Designing a minibinder against a bacterial EFTu-like domain

The target was a bacterial translation elongation factor EFTu-like domain-containing protein.

Target sequence: MAEKKIGEVVKFFAKPSVAAVKIEEGELAVGDNIKFSGHTTDFTDVVQSMEVNNVSVQKAVAGDFIGIKVSDRVRPGDEVFKVIPD

Starting binder sequence: SQKEKEELRRLMKEAIEAAAAGDEEAVIRLLINIHLLIMKLIDRGFPHLISADILEKYKKLMAEYFPDEDQ

The predicted pose of the binder on its target:
């Protein structure tokens, strides 16, 4: 199992449980395994949907700011990794 | 740039209309997307495209729908 850092959390919207993420390198696609890691954060989710500019997208690349539904709380500054199964 | 400025204005108009209609779910989704676009504009060096009027309305709606959630 490999982890590649792709970005960081910039904001968490608690009511809808949405993480706003800046993608800093690499790419992310619907269906990928994504890991959030920080001082109080350590969990993995599956990317079920992503939005960019109020449009659902299947893929996000470096420079994108995206919204991702998450299963647990994240905090600004938490690191975001793409998890590649063996 | 000018396309993203126009999109920001459109999203804000939709959010205000949704708020007037009492459609909280729509407001929340639109505010998330407004936030993402604002962050993108700032990150890419275009903060001047965010009008004072838009920023004021954004701050007001964010405070109403996401009180004390983010610092």
């Amino acid at each position: 199992m490999a982890e590649k850092k792709i970005g960081e959390v910039v904001k968490f919207f608690a009511k809808p449980s949405v993480a706003a993420v800046k993608i800093e390198e690499g790419e992310l696609a619907v269906g990928d395994n994504i890991k959030f890691s920080g001082h109080t954060t350590d969990f993995t989710d599956v990317v079920q949907s992503m939005e960019v500019n109020n449009v659902s997208v299947q893929k996000a690349v470096a420079g994108d700011f995206i919204g991702i539904k998450v299963s647990d709380r994240v905090r600004p500054g938490d690191e975001v990794f793409k998890v590649i199964p063996d | 740039s000018q396309k993203e400025k126009e999109e920001l204005r459109r999203l804000m108009k939709e959010a205000i209309e949704a708020a007037a209609a009492g459609d909280e779910e729509a407001v929340i989704r639109l505010l998330i997307n407004i936030h993402l676009l604002i962050m993108k504009l700032i990150d890419r060096g275009f903060p001047h495209l965010i009008s004072a009027d838009i920023l004021e309305k954004y701050k007001k709606l964010m405070a109403e729908y996401f009180p004390d959630e983010d610092q």

All structures and effects on binding were computed with a model, and none was measured.

Variant 1. E7L/E69D was made from the starting design, the first reference. Binder E7 had only grazed target N53 and N54, while E69 lay against target A14 and hydrogen-bonded to its backbone. Predicted binding showed a gain, and this variant became the reference. L7 settled against target N53, and D69 kept the backbone bond while resting on target F13. Binder K40 also gained a hydrogen bond to target N53. Either mutation may have improved the fit.

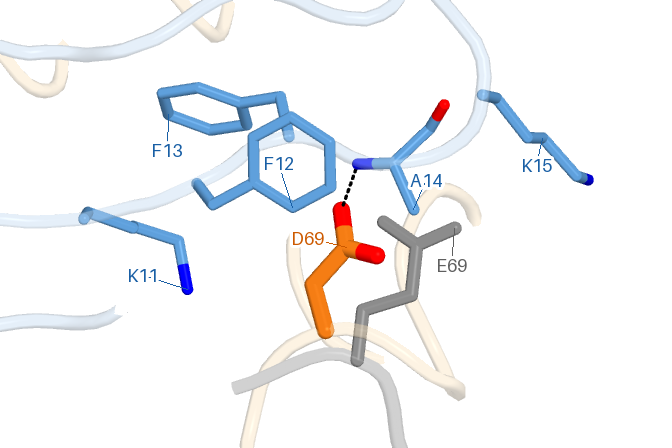
E69D near target K11, F12, F13, A14 and K15, with the old side chain gray, the new one orange and target residues blue. Each close-up shows one of several predicted models, with close polar atoms joined by dashes; only those that persist from model to model count as bonds in the text.

Variant 2. M39L/D69L replaced a methionine lying on target F65 and the aspartate that met target F13 and the A14 backbone. Carrying these mutations, the binder formed a weaker predicted interaction than the reference, which was kept. L39 added target V10, and L69 touched target K11 and F13, while binder M62 lost target K11. A leucine side chain cannot hydrogen-bond, so losing the bond to A14 may have contributed.

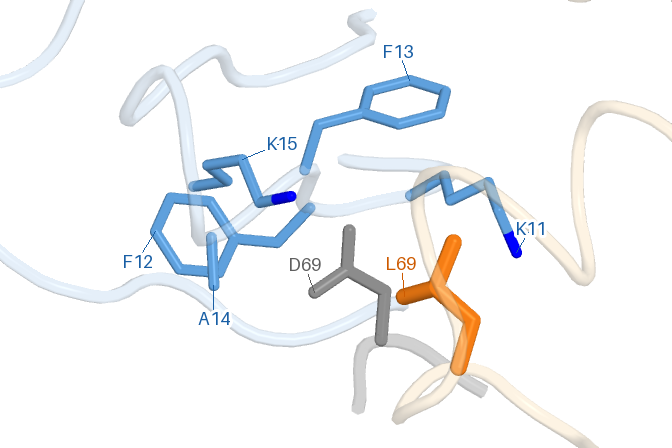
D69L beside target K11, F12, F13, A14 and K15.

Variant 3. In I28F/R44T, the old isoleucine had touched target P16, and the arginine had bonded to the backbone of target G63. The model suggested that affinity stayed about where it was, and the reference stood. F28 covered target K15 and P16, but T44 found no lasting partner. Binder E24, I32 and K40 lost their links to target K15, P16 and N53, respectively. The larger ring may have offset these losses, or they may have mattered little.

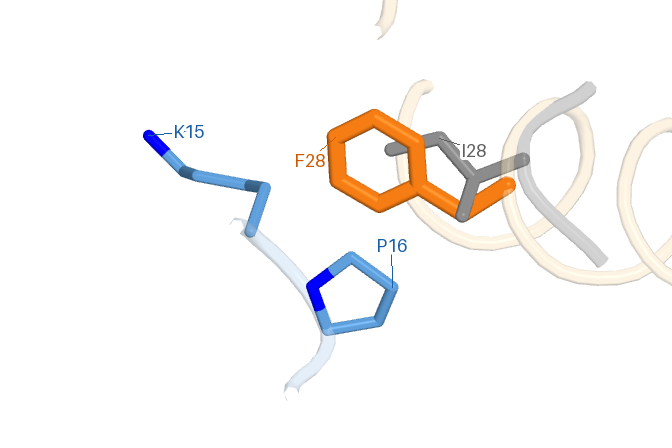
I28F with target K15 and P16.

Variant 4. L11H/R29N changed a leucine resting on target N54 and an arginine that formed a salt bridge with target E51 and a hydrogen bond with N54. The result for computed binding was a loss, so the reference remained. H11 merely brushed target N53 and N54, and N29 made no stable contact. Asparagine was probably too short to reach E51, though poorer packing at position 11 could also have been responsible.

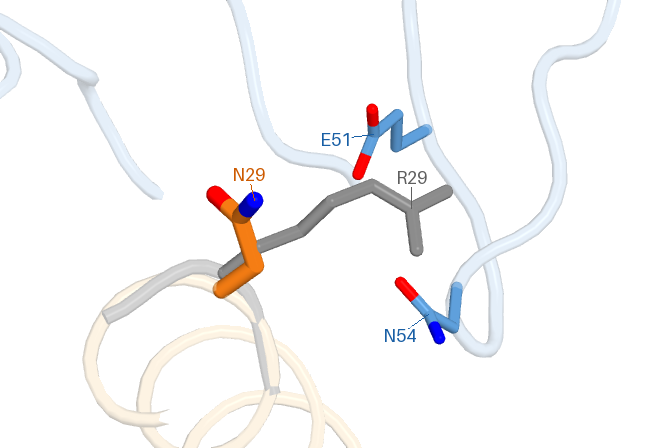
R29N with target E51 and N54.

Variant 5. R29H/F66M altered the same arginine, partner of target E51 and N54, and a loop phenylalanine lying on target F13 and P16. With this pair, the modelled interaction was stronger, and the variant became the reference. H29 both packed against and hydrogen-bonded to target E51. M66 kept the phenylalanine's partners, while binder M62 lost target K11. A salt bridge at position 29 thus seemed dispensable, although the gain could have come from either mutation.

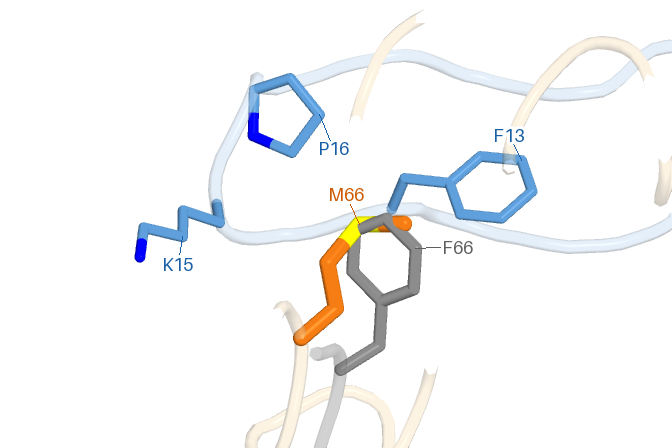
F66M near target F13, K15 and P16.

Variant 6. N33Q/H35F lay in the binder's second helix, where N33 had hydrogen-bonded to target E51 and N54, and H35 had leaned on target K11 and F13. The model put affinity higher than before, and both mutations were carried forward. Q33 bonded to target E51 and the N54 backbone and packed against both residues. F35 kept the histidine's contacts and added target V10 and A20. A nonpolar ring plausibly suited this hydrophobic strand surface, and the longer amide may have fitted the neighbouring loop better.

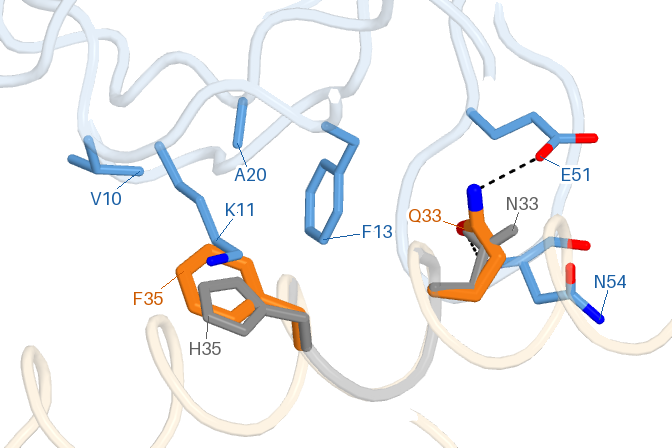
N33Q/H35F among target V10, K11, F13, A20, E51 and N54.

Variant 7. L30I/L36M exchanged two leucines: L30 scarcely reached target N54, whereas L36 sat on target A20, F65 and I66. Predicted binding showed a large loss, and the variant was dropped. I30 had no persistent contact, and M36 kept the leucine's partners. The contacts did not explain so large a change.

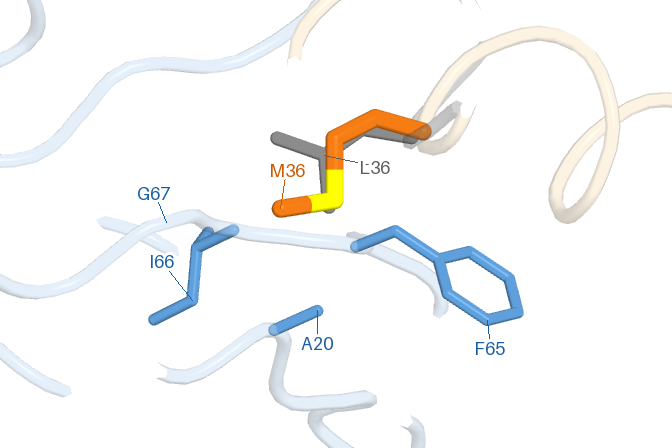
L36M with target A20, F65, I66 and G67.

Variant 8. K40Y/M62D replaced a lysine that bonded to target N53 and lay along target F65, and a third-helix methionine touching target F13. The binder's computed interaction was weaker than that of the reference, which was retained. Y40 stayed on target F65 without the hydrogen bond, and D62 no longer held the target. The lost bond may have mattered, as may putting a short, charged side chain where a nonpolar one had covered an aromatic ring.

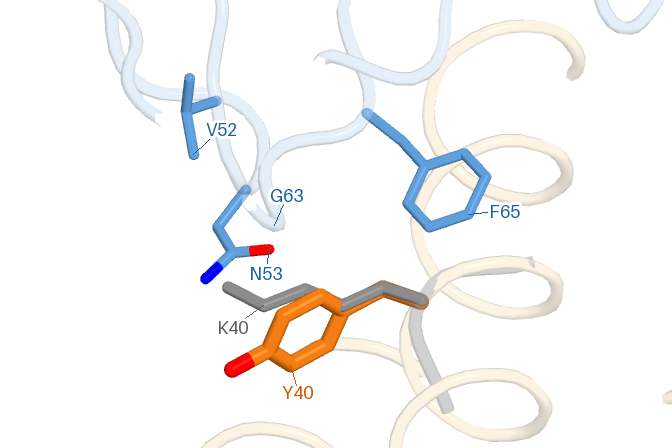
K40Y near target V52, N53, G63 and F65.

Variant 9. I32F/Q33D changed an isoleucine seated on target F13, P16 and V18 and the glutamine bonded to target E51 and N54. The model suggested far lower affinity, so neither mutation was kept. F32 left target P16 and reached E51 and G67, while D33 put its negative charge close to that of target E51. Binder L7 and L36 lost their packing on target N53 and A20, respectively, and H29 lost its bond to target E51. Charge repulsion and crowding by the ring were both plausible causes.

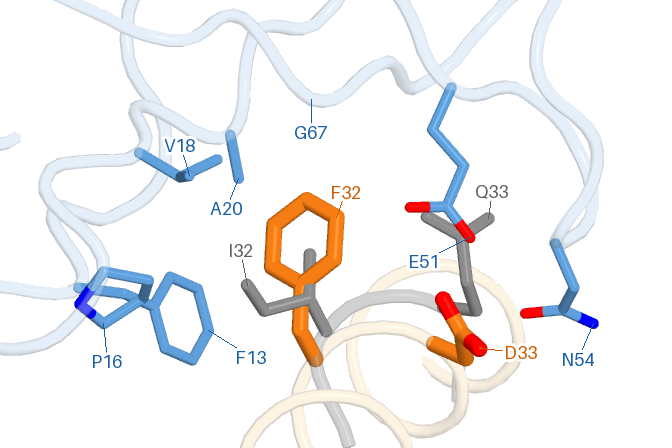
I32F/Q33D among target F13, P16, V18, A20, E51, N54 and G67.

Variant 10. L36Q/K40V replaced the leucine on target A20, F65 and I66 and the lysine on target N53 and F65. In modelled binding, the result was a large loss, and the reference stood. Q36 traded its nonpolar contacts for a hydrogen bond to the target E51 backbone, and V40 hardly reached the lysine's partners. Binder Q33 left target E51 and gained a bond to N54, and binder L7 lost target N53. The new bonds probably could not repay the lost hydrophobic packing.

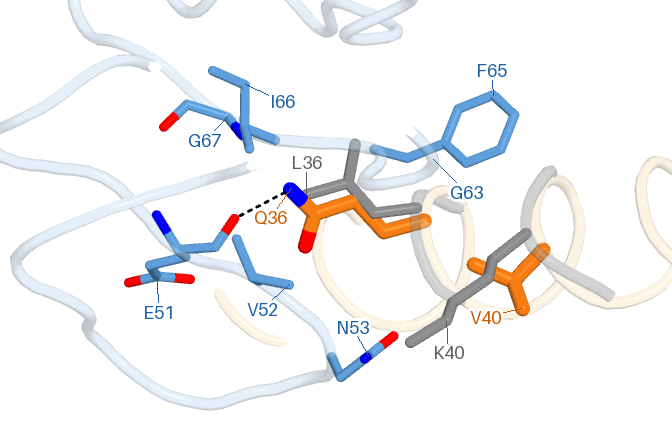
L36Q/K40V with target E51, V52, N53, G63, F65, I66 and G67.

Variant 11. Before M39I/Y65W, binder M39 touched target F65, and binder Y65 bonded through its backbone to target K15. Carrying the pair, the binder roughly matched the reference in predicted strength, and the mutations were not adopted. I39 added target V10 without evident benefit. W65 preserved the bond, presumably because a backbone contact depends little on the side chain.

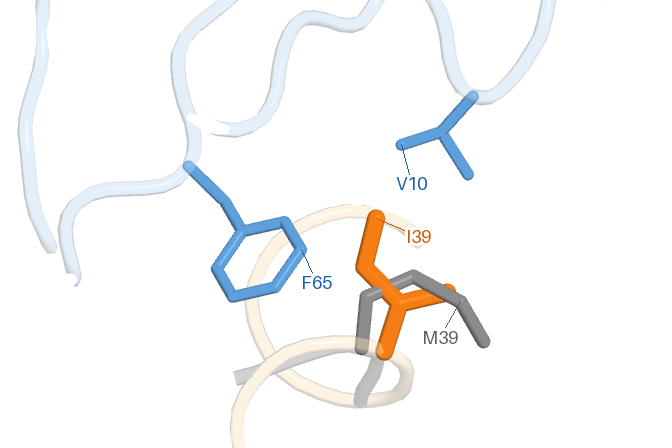
M39I with target V10 and F65.

Variant 12. H29N/L36W altered the histidine bonded to target E51 and the leucine on target A20, F65 and I66. The model left affinity far lower than before, and the variant was set aside. N29 lost hold of the target, while W36 kept the leucine's partners and added target G67. Binder L7, L11 and I28 came away from target N53, N54 and P16, respectively, although the binder's tail gained target K11, F12 and R73. The bulky tryptophan may have shifted the binder's seating.

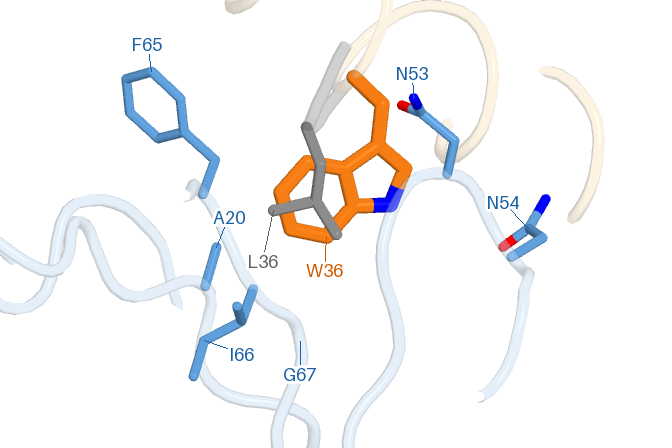
L36W near target A20, N53, N54, F65, I66 and G67.

Variant 13. In I28A/I32M, the former I28 had covered target K15 and P16, and I32 had covered target F13, P16 and V18. Computed binding showed a large loss relative to the reference, which stayed in place. A28 made no lasting contact, M32 kept the same partners, and binder Y65 lost its backbone bond to target K15. Alanine was probably too small to cover this target loop, though a cost from methionine could not be excluded.

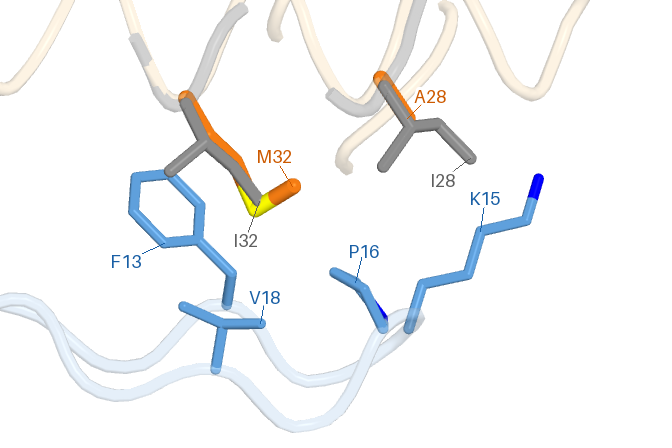
I28A/I32M with target F13, K15, P16 and V18.

Variant 14. M39L/D43T changed two residues lying on target F65, of which D43 also formed a salt bridge with target K22. The resulting interaction was predicted to be weaker, and the reference was kept. L39 reached target V10 as binder F35 lost it, and T43 retained only target F65. Losing the link to K22 was a likely cost, but M39L had also been present in variant 2 and may have contributed.

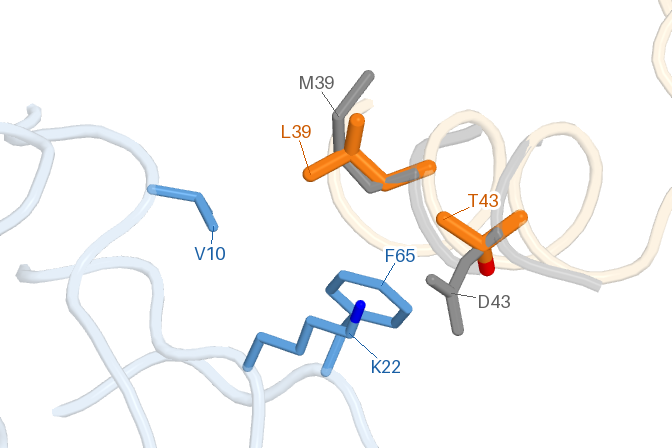
M39L/D43T with target V10, K22 and F65.

Variant 15. I32V/E56R shortened the isoleucine on target F13, P16 and V18 and reversed the charge of a third-helix residue with no regular target contact. The model suggested that affinity was about unchanged, so the reference remained. V32 touched only target F13, and R56 stayed unengaged. Binder M66 and D69 gained contacts around target A14 and K15, which may have compensated for the smaller side chain.

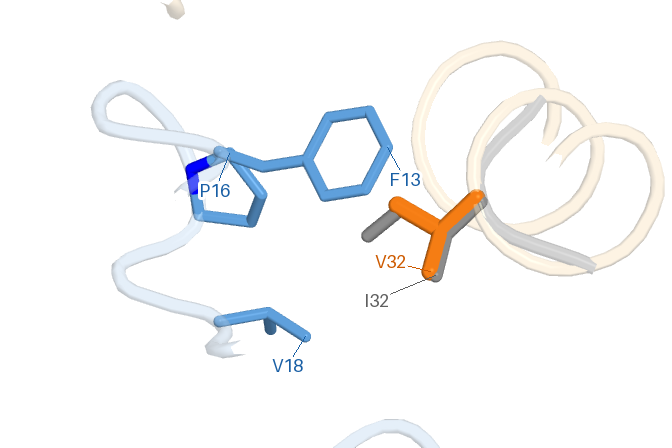
I32V with target F13, P16 and V18.

Variant 16. L37I/D43N replaced a leucine that skimmed target N53 and the aspartate that paired with target K22 and lay on F65. Predicted binding was near parity with the reference, which was retained. I37 remained peripheral, N43 hydrogen-bonded to target K22 while staying on F65, and binder D69 gained packing on target A14. Taken with variant 14, this suggested that a neutral hydrogen bond could stand in for the salt bridge.

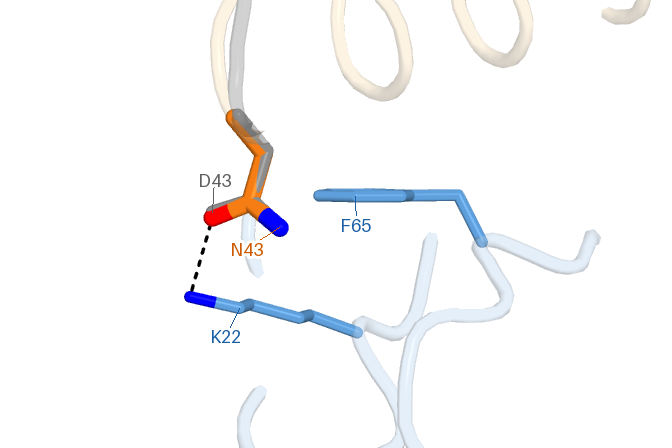
D43N with target K22 and F65.

The best design overall was variant 6, which carried E7L/R29H/N33Q/H35F/F66M/E69D. Its predicted binding was far better than that of the starting design, and its interface was modelled with confidence.

Final binder sequence: SQKEKELLRRLMKEAIEAAAAGDEEAVIHLLIQIFLLIMKLIDRGFPHLISADILEKYKKLMAEYMPDDDQ

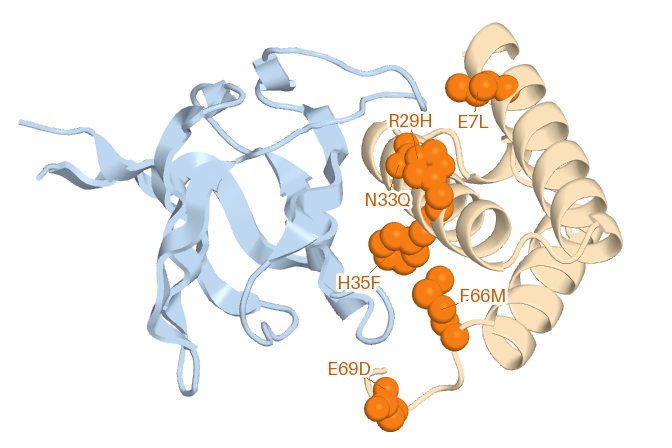
The final complex, with the target pale blue, the binder pale orange and the side chains that differ from the start as orange spheres.

The predictions favored a binder whose second helix laid nonpolar side chains across the target's strands and adjoining loop. This meant leucine at 36 on target A20, F65 and I66, phenylalanine at 35 on target V10, K11, F13 and A20, isoleucine or valine at 32 on target F13, and a sizeable hydrophobic residue at 28 on target K15 and P16. Binder methionines 39, 62 and 66 added cover over target F65 and F13. Around this core, the favored polar residues were histidine at 29 and glutamine at 33 for target E51, lysine at 40 for target N53, and aspartate or asparagine at 43 for target K22.

Because mutations came in pairs, these individual preferences remained inferences. The clearest warning was against replacing binder L36, since variants with methionine, glutamine or tryptophan there were all predicted to bind far more weakly. The predictions also disfavored variants that put an acid at 33 beside target E51, phenylalanine or methionine at 32, leucine at 39, or side chains too short to reach the target at 28, 29 or 62.